The target was an SCP2 domain-containing protein from Deinococcus, possibly a single domain of it: MAESHLGWAAGVSPLPFQNGEELEDLLTRVFQKAADPGPVQGRLALTFAIHAPDAWLRVDGRDGHAASLSRGQSARDASSDLTFAMSGETAHAFWRGELNPVAAITAGKLKLSGPLLRALALAPGLAKVQAAYRAETGGE

The starting binder was a nanobody (VHH) of 116 residues: QVQLQESGGGLVQAGGSLRLSCAASGNISSILVMGWYRQAPGKEREFVAGINSADTAYADSVKGRFTISRDNAKNTVYLQMNSLKPEDTAVYYCAAINKLRWKTYWGQGTQVTVSS

Backbone model:
């Protein structure tokens, strides 16, 4: 059965997730696969606070040995050093490597809260996270 | 585009000091943040210190020993490295992040070797 092209052509983008639970599942797999050393090396806890759909993922590297992941309400409620707020559409573009993070911040599409310069510890690992995201979504 | 040139690396005994310099040229008005990263043999490049117009930040492993500073008149960023340890041995890279693109400009690197 063919999908109606009017809905898709009118600006509806088919994302690899339809709700917050699917997005949290996807991001959990992505961060597990990426094995990004940045949060651990930086001793940082990060929260990704996503809307449309609502989703929360927290990566805690504060102990300096291994990152732990949490999601949903526990991620939302826990304090973090850095919080990245964005829409699901922005998150998809960002992790596919299609969105300039600095431009997204300037345009208000990505909001970074916390000690901004400490986010620099994450820069070397971004490509690993993006590669993992593409691997998890490349069958779409 | 931005060009970065590091200098000041070398060989020093443990407990010693070095000062690295990074001179920026080209489209310097587009630079949002400058900083230092380092890469030891067989390891991934890691953040050391960063600076913007308002603030500085440091990796925990260097906090209290290293100081980043900036001379805006010379478009130069410095890394003062004190109380050096053998584990600080690495190639140190200057980096600049452009506010118009998510692109990190890298210098060619300068070797720092700390002998015990």
């Amino acid at each position: 059965m063919a999908e109606s092209h009017l809905g898709w052509a009118a600006g509806v983008s088919p994302l690899p997730f339809q709700n917050g639970e699917e997005l949290e599942d996807l991001l959990t797999r992505v961060f597990q696969k990426a094995a990004d050393p940045g949060p651990v090396q930086g001793r940082l806890a990060l929260t990704f606070a996503i809307h449309a759909p609502d989703a929360w993922l927290r990566v805690d590297g504060r102990d300096g040995h291994a990152a732990s992941l949490s999601r949903g309400q526990s991620a939302r409620d826990a304090s973090s050093d850095l919080t990245f707020a964005m829409s699901g559409e922005t998150a998809h573009a960002f992790w596919r490597g299609e969105l300039n993070p600095v431009a997204a911040i300037t345009a208000g599409k990505l909001k970074l809260s916390g000690p901004l310069l400490r986010a620099l510890a994450l820069a070397p690992g971004l490509a690993k996270v993006q590669a993992a995201y593409r691997a998890e979504t490349g069958g779409e | 585009q931005v060009q970065l040139q590091e200098s000041g690396g070398g060989l020093v005994q443990a407990g010693g000091s070095l000062r690295l310099s990074c001179a920026a040229s080209g489209n310097i008005s587009s630079i949002l943040v400058m900083g230092w990263y380092r890469q030891a043999p067989g390891k991934e490049r890691e953040f050391v210190a960063g600076i913007n117009s308002a603030d500085t930040a440091y990796a925990d492993s260097v906090k209290g020993r290293f100081t980043i500073s900036r001379d805006n008149a010379k478009n130069t960023v410095y890394l003062q490295m004190n109380s050096l340890k053998p584990e600080d041995t690495a190639v140190y890279y200057c980096a600049a992040i452009n506010k118009l693109r998510w692109k990190t400009y890298w210098g060619q690197g300068t070797q720092v070797t700390v002998s015990s």

The site comprised the target's helical residues Leu116, Leu117, Arg118, Leu120, Ala121, Ala123, Pro124, Leu126 and Lys128, together with two partly helical, partly looped regions: Gln41 to Leu44, and Asn100, Pro101, Val102 and Thr106. Residues are numbered sequentially along each chain, without an antibody scheme. All structures and binding changes described here were computed, and none was measured. Each variant was made from the best design so far, termed the parent.

The first variant combined swaps in CDR1 and CDR2, V33A/M34V/A57Y. The original residues had no assignable contacts, because the starting nanobody could not be placed reliably on the target. Predicted affinity improved, and all three swaps were kept. Tyr57 hydrogen-bonded to the backbone of target Gly42 and lay against Leu117 and Arg118, while Ala33 and Val34 only grazed target Leu120. The tyrosine plausibly supplied an anchor that alanine could not, although its contribution was not isolated.

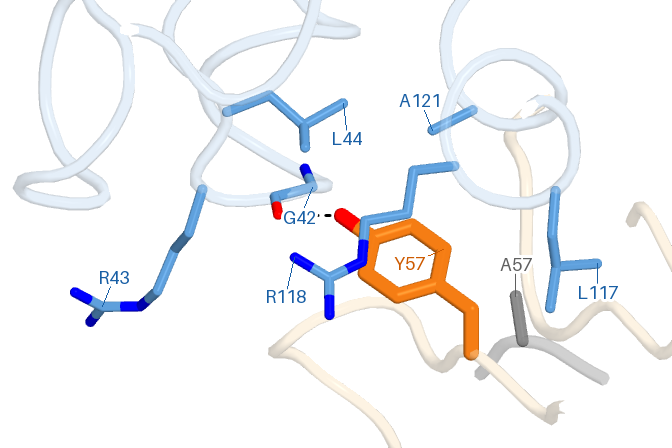
A57Y is shown with the old side chain in gray, the new one in orange, and target residues including Gly42, Leu117 and Arg118 in blue. Here and below, any dashes link polar atoms that lie close in one sampled model; the text counts only contacts that most of the models share.

I97Y replaced a CDR3 isoleucine that rested on target Leu120. With this swap, affinity was expected to fall sharply, and the parent was retained. The variant had no dependable binding pose, so its contacts could not be read. One possible cause was the cost of burying a hydroxyl against a nonpolar surface without a hydrogen-bond partner.

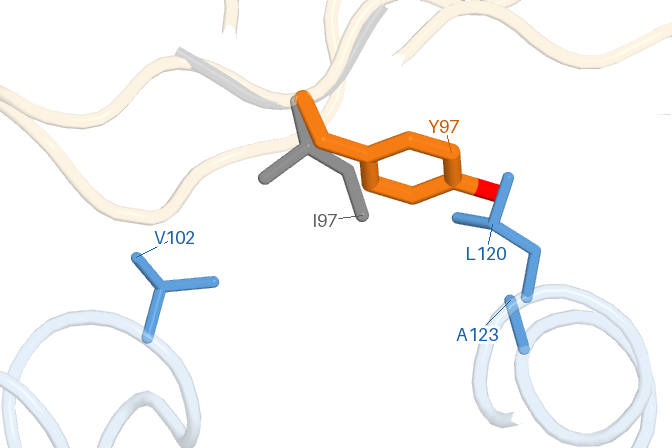
I97Y is overlaid on the parent's pose, beside target Val102, Leu120 and Ala123.

L32Y altered a CDR1 leucine that only brushed target Leu116. The modeled complex suggested tighter binding, and this variant became the parent. Tyr32 made similarly marginal contact with Leu116, so the contacts did not explain the gain.

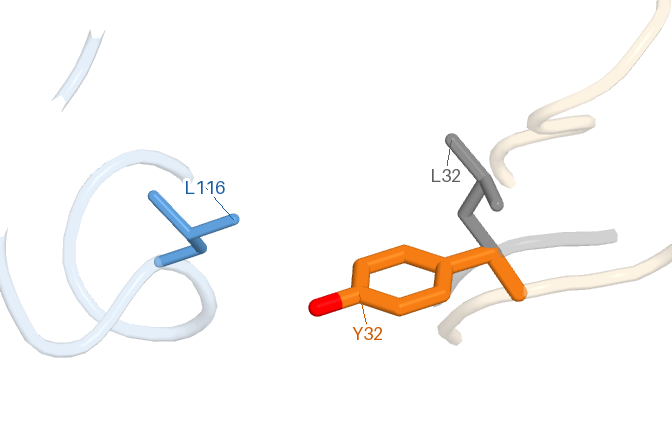
L32Y is shown next to target Leu116.

G35M/Y57W/W102E involved all three CDRs. Gly35 had grazed target Leu120, Trp102 had rested on target Val102, and Tyr57 had hydrogen-bonded to the target's Gly42 backbone while lying against Gly42, Leu44, Leu117 and Arg118. When these swaps were introduced, the predicted complex was far weaker, and none was kept. No reliable pose remained. Crowding at position 35, loss of the tyrosine hydroxyl and a charge placed beside a valine were all plausible causes, but they could not be separated.

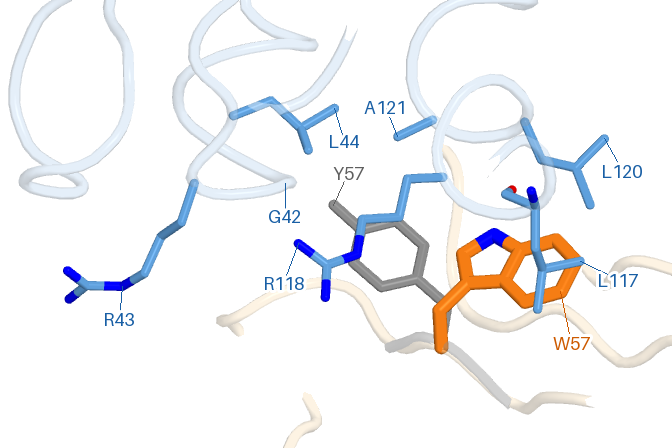
Y57W is overlaid on the parent's pose, among target residues including Gly42, Leu44, Leu117 and Arg118.

In Y32L/N52A/W102Y, the outgoing residues were Tyr32, at the edge of target Leu116, Asn52 of CDR2, against target Leu117, and Trp102, against target Val102. Computed affinity was compromised, and the parent stood. Leu32 had no persistent contact, Ala52 scarcely reached Leu117, and Tyr102 still met Val102. Binder Tyr57 also lost its contact with target Leu44. Undoing the favorable L32Y swap probably accounted for part of the decline.

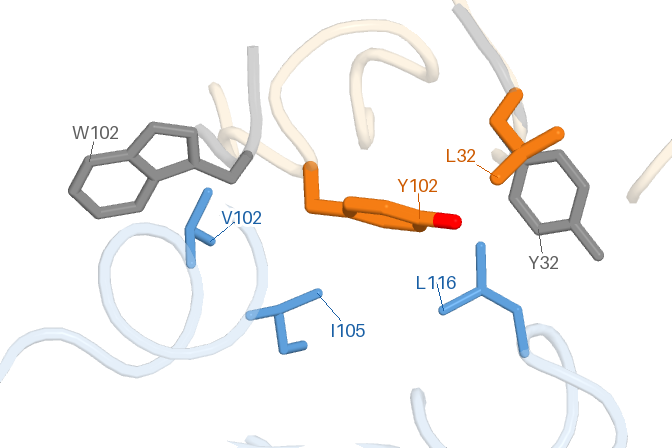
W102Y and Y32L are shown near target Val102, Ile105 and Leu116, with the parent superposed on the variant's pose.

Y57K exchanged only the tyrosine that bonded to the target's Gly42 backbone and lay against Leu44, Leu117 and Arg118. With lysine there, affinity was predicted to decrease greatly, so Tyr57 stayed. The nanobody could no longer be placed with confidence. Lysine lacks the broad face of a ring, and its positive charge would probably be unwelcome near target Arg43 and Arg118.

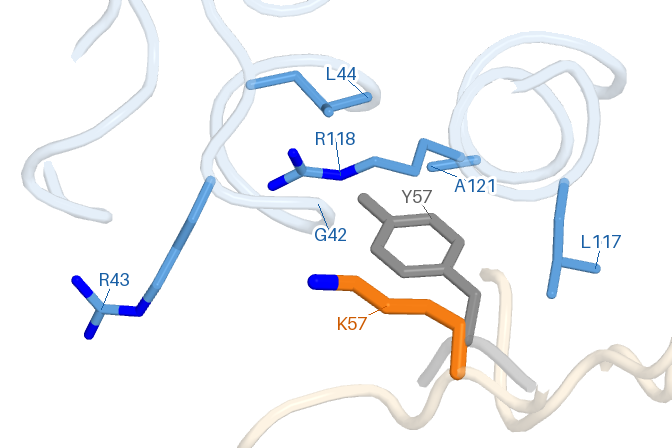
Y57K is shown with target Gly42, Arg43, Leu44, Leu117, Arg118 and Ala121.

I97F/T104P changed two CDR3 residues, of which Ile97 contacted target Leu120 and Thr104 had no regular partner on the target. The model suggested that the pair tightened binding, and both were carried forward. Phe97 spanned target Leu120 and Ala123, whereas Pro104 remained off the interface. Binder Ala33 also settled onto target Leu120, and Trp102 reached target Pro101. The ring may have covered the nonpolar surface more fully, and the proline may have shaped the loop. Although neither swap was tested alone, the contrast with I97Y pointed to the hydroxyl, rather than ring size, as the earlier difficulty.

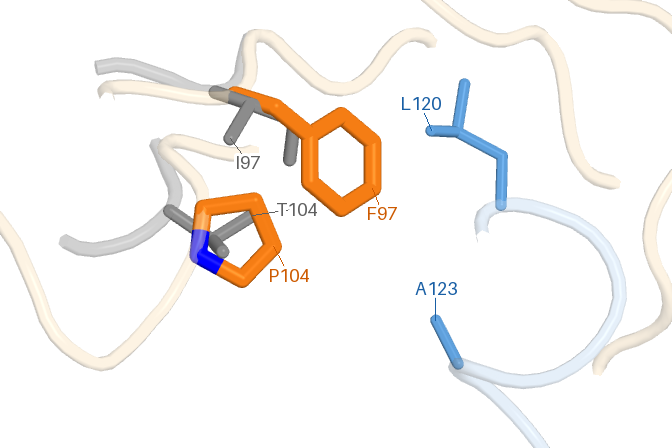
I97F/T104P is shown with target Leu120 and Ala123.

K103P replaced a CDR3 lysine that had no lasting contact with the target. Once it was introduced, the modeled complex was tighter, and the swap was adopted. Pro103 likewise made no lasting contact, leaving no direct explanation at the interface. Because proline restricts backbone rotation, it may have steadied the loop carrying the neighboring Trp102.

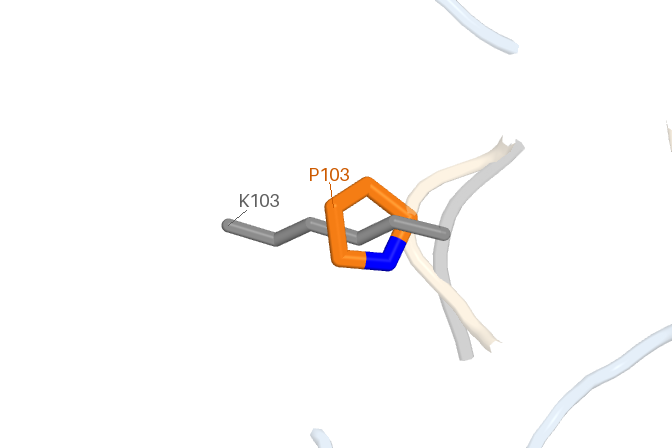
K103P is shown with the parent superposed on the variant's pose and no target residue near enough to draw.

W102V shortened the tryptophan, which by then lay across target Asn100, Pro101, Ala123 and Leu126. Predicted affinity was severely compromised, and tryptophan was retained. The binder's new valine reached only target Pro101 and Val102. The large indole had bridged two segments of the target, and a small side chain apparently could not substitute, despite being hydrophobic.

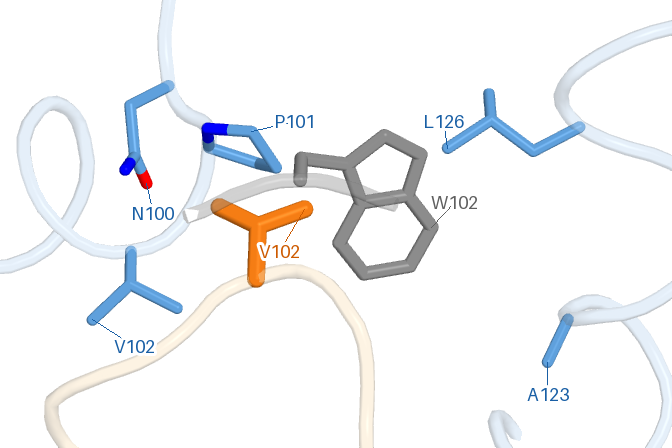
W102V is shown among target Asn100, Pro101, Val102, Ala123 and Leu126.

Before T56L/Y57W/F97L, Thr56 of CDR2 skimmed target Leu117, Tyr57 lay on target Leu117 and Arg118 with a hydrogen bond to the latter, and Phe97 covered target Leu120 and Ala123. With these swaps, affinity was expected to decrease, and the parent was kept. Leu56 still only skimmed Leu117. Trp57 added target Ala121 but made no hydrogen bond, and Leu97 traded Ala123 for target Leu116. Binder Arg45 also met target Pro124. The added contacts seemingly did not repay those lost, although no single swap could be blamed.

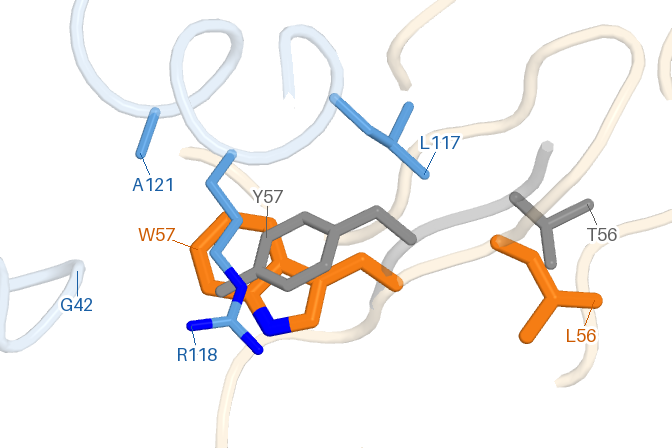
Y57W and T56L are shown with target Gly42, Leu117, Arg118 and Ala121.

N52S/D55E/R101G affected Asn52, which rested on target Leu117, Asp55 of CDR2, which brushed it, and Arg101 of CDR3, whose backbone hydrogen-bonded to target Asn100. The modeled complex indicated looser binding, and the variant was set aside. Glu55 now lay against Leu117, but Ser52 hardly reached it, and Gly101 merely grazed target Val102. Binder Tyr32 gained a hydrogen bond to the Leu117 backbone, while Trp102 lost contact with Asn100. Glycine may have made CDR3 too flexible, and the shorter residue at position 52 may also have contributed.

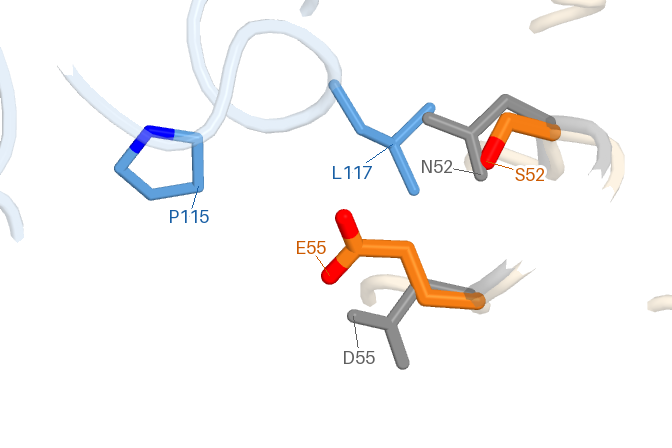
N52S and D55E are shown near target Pro115 and Leu117, with the parent superposed on the variant's pose.

N52Y changed only the asparagine lying against target Leu117. When it was introduced, the computed complex was weaker, and Asn52 remained. Tyr52 contacted the same leucine, so the contacts offered no clear reason. The ring found no additional partner and may have been awkward to accommodate.

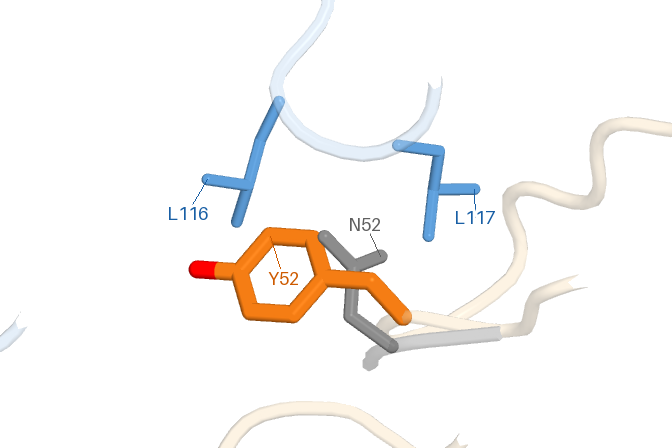
N52Y is shown beside target Leu116 and Leu117.

Y32W/A54G/K99Y placed a swap in each CDR. Tyr32 had come to rest on target Val102 and Leu116, and Ala54 had no consistent contact. Lys99 lay against target Val102 and Ala103, with a hydrogen bond from its backbone to target Asn100. Predicted affinity improved, and all three swaps entered the parent. Trp32 spread over target Leu116, Leu117 and Leu120, Gly54 stayed clear of the target, and Tyr99 only brushed target Val102 and Thr106. Binder Asp55 closed onto Leu117, while Trp102 lost target Leu126. Coverage of the leucine cluster by the indole was a plausible source of the gain, but it was not tested separately.

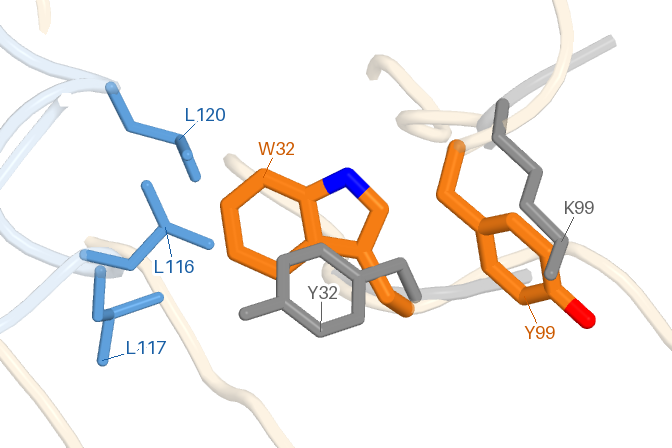
Y32W and K99Y are shown with target Leu116, Leu117 and Leu120, the parent being superposed on the variant's pose.

Y57M removed the tyrosine, which in this parent bonded to the target's Gly42 backbone and contacted Gly42, Leu44, Leu117 and Arg118. With methionine in its place, affinity was expected to fall, and the swap was dropped. Met57 held Leu117 and Arg118 but lost Gly42 and Leu44, although binder Trp102 regained target Leu126. A flexible nonpolar chain thus appeared to reproduce only part of the tyrosine's role.

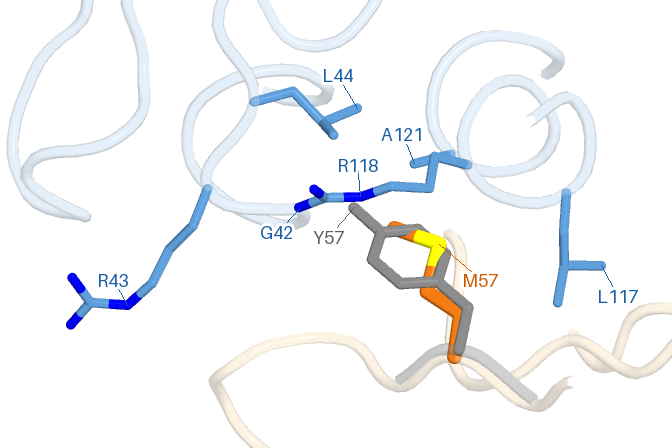
Y57M is shown among target residues including Gly42, Leu44, Leu117 and Arg118.

N52L/Y99I/L100Y replaced Asn52, against target Leu117, and two CDR3 residues in marginal contact: Tyr99, near target Val102 and Thr106, and Leu100, near Val102. The model suggested that these swaps loosened binding, and the parent was retained. Leu52 met target Leu116 and Leu117, and Tyr100 grazed target Asn100. Ile99 bonded through its backbone to Asn100 and lay on target Val102, Ala103 and Thr106. Elsewhere, binder Tyr57 gained a hydrogen bond to target Arg118, binder Glu44 moved from target Lys128 to Pro37, and Trp32 reached Val102. However, both Trp32 and Ala33 lost their packing against target Leu120, which may have outweighed the new contacts.

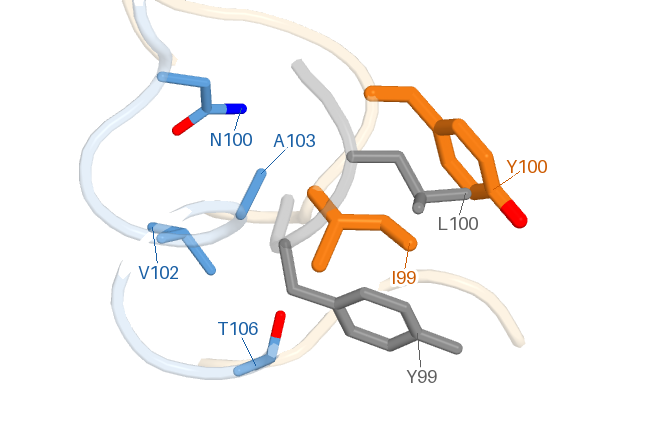
Y99I and L100Y are shown near target Asn100, Val102, Ala103 and Thr106, with the parent superposed on the variant's pose.

The best design overall carried L32W/V33A/M34V/A54G/A57Y/I97F/K99Y/K103P/T104P relative to the start. It had a confidently modeled interface and was predicted to bind far better than the starting nanobody: QVQLQESGGGLVQAGGSLRLSCAASGNISSIWAVGWYRQAPGKEREFVAGINSGDTYYADSVKGRFTISRDNAKNTVYLQMNSLKPEDTAVYYCAAFNYLRWPPYWGQGTQVTVSS

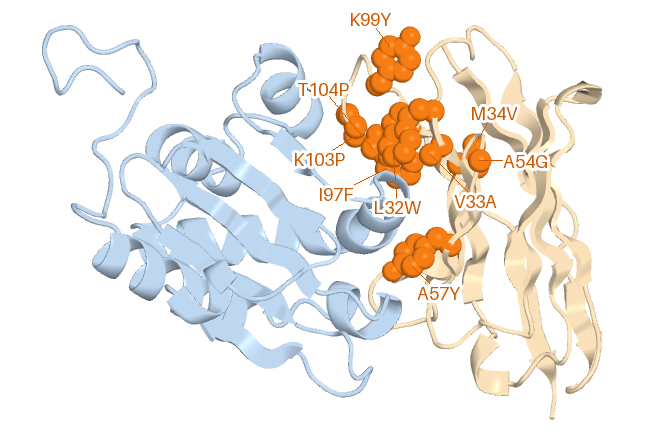
The whole final complex is shown with the target in pale blue, the binder in pale orange, and side chains that differ from the start as orange spheres.

Taken together, the predictions favored a binder that covered the target's nonpolar surface around Leu116, Leu117, Leu120 and Ala123, chiefly with aromatic rings. Binder Trp32, Ala33, Phe47 and Phe97 converged on Leu120, while Asn52 and Asp55 lay against Leu117. Unchanged framework residues supplied polar contacts: Tyr37 hydrogen-bonded to the target's Leu120 backbone, Glu46 and Asp60 bonded to target Gln41, and Glu44 and Asp60 formed salt bridges with target Lys128 and Arg43, respectively.

The predictions also favored tyrosine at binder position 57, where it combined ring packing with a hydrogen bond, and tryptophan at 102, against target Asn100 to Val102, followed by prolines that may have stiffened CDR3. Single swaps argued against lysine or methionine at 57, valine at 102, and tyrosine at 52 or 97. Every variant that replaced Asn52, Tyr57 or Trp102 was predicted to bind less well, though often alongside other swaps, and extra contacts elsewhere did not appear to compensate for uncovering target Leu120.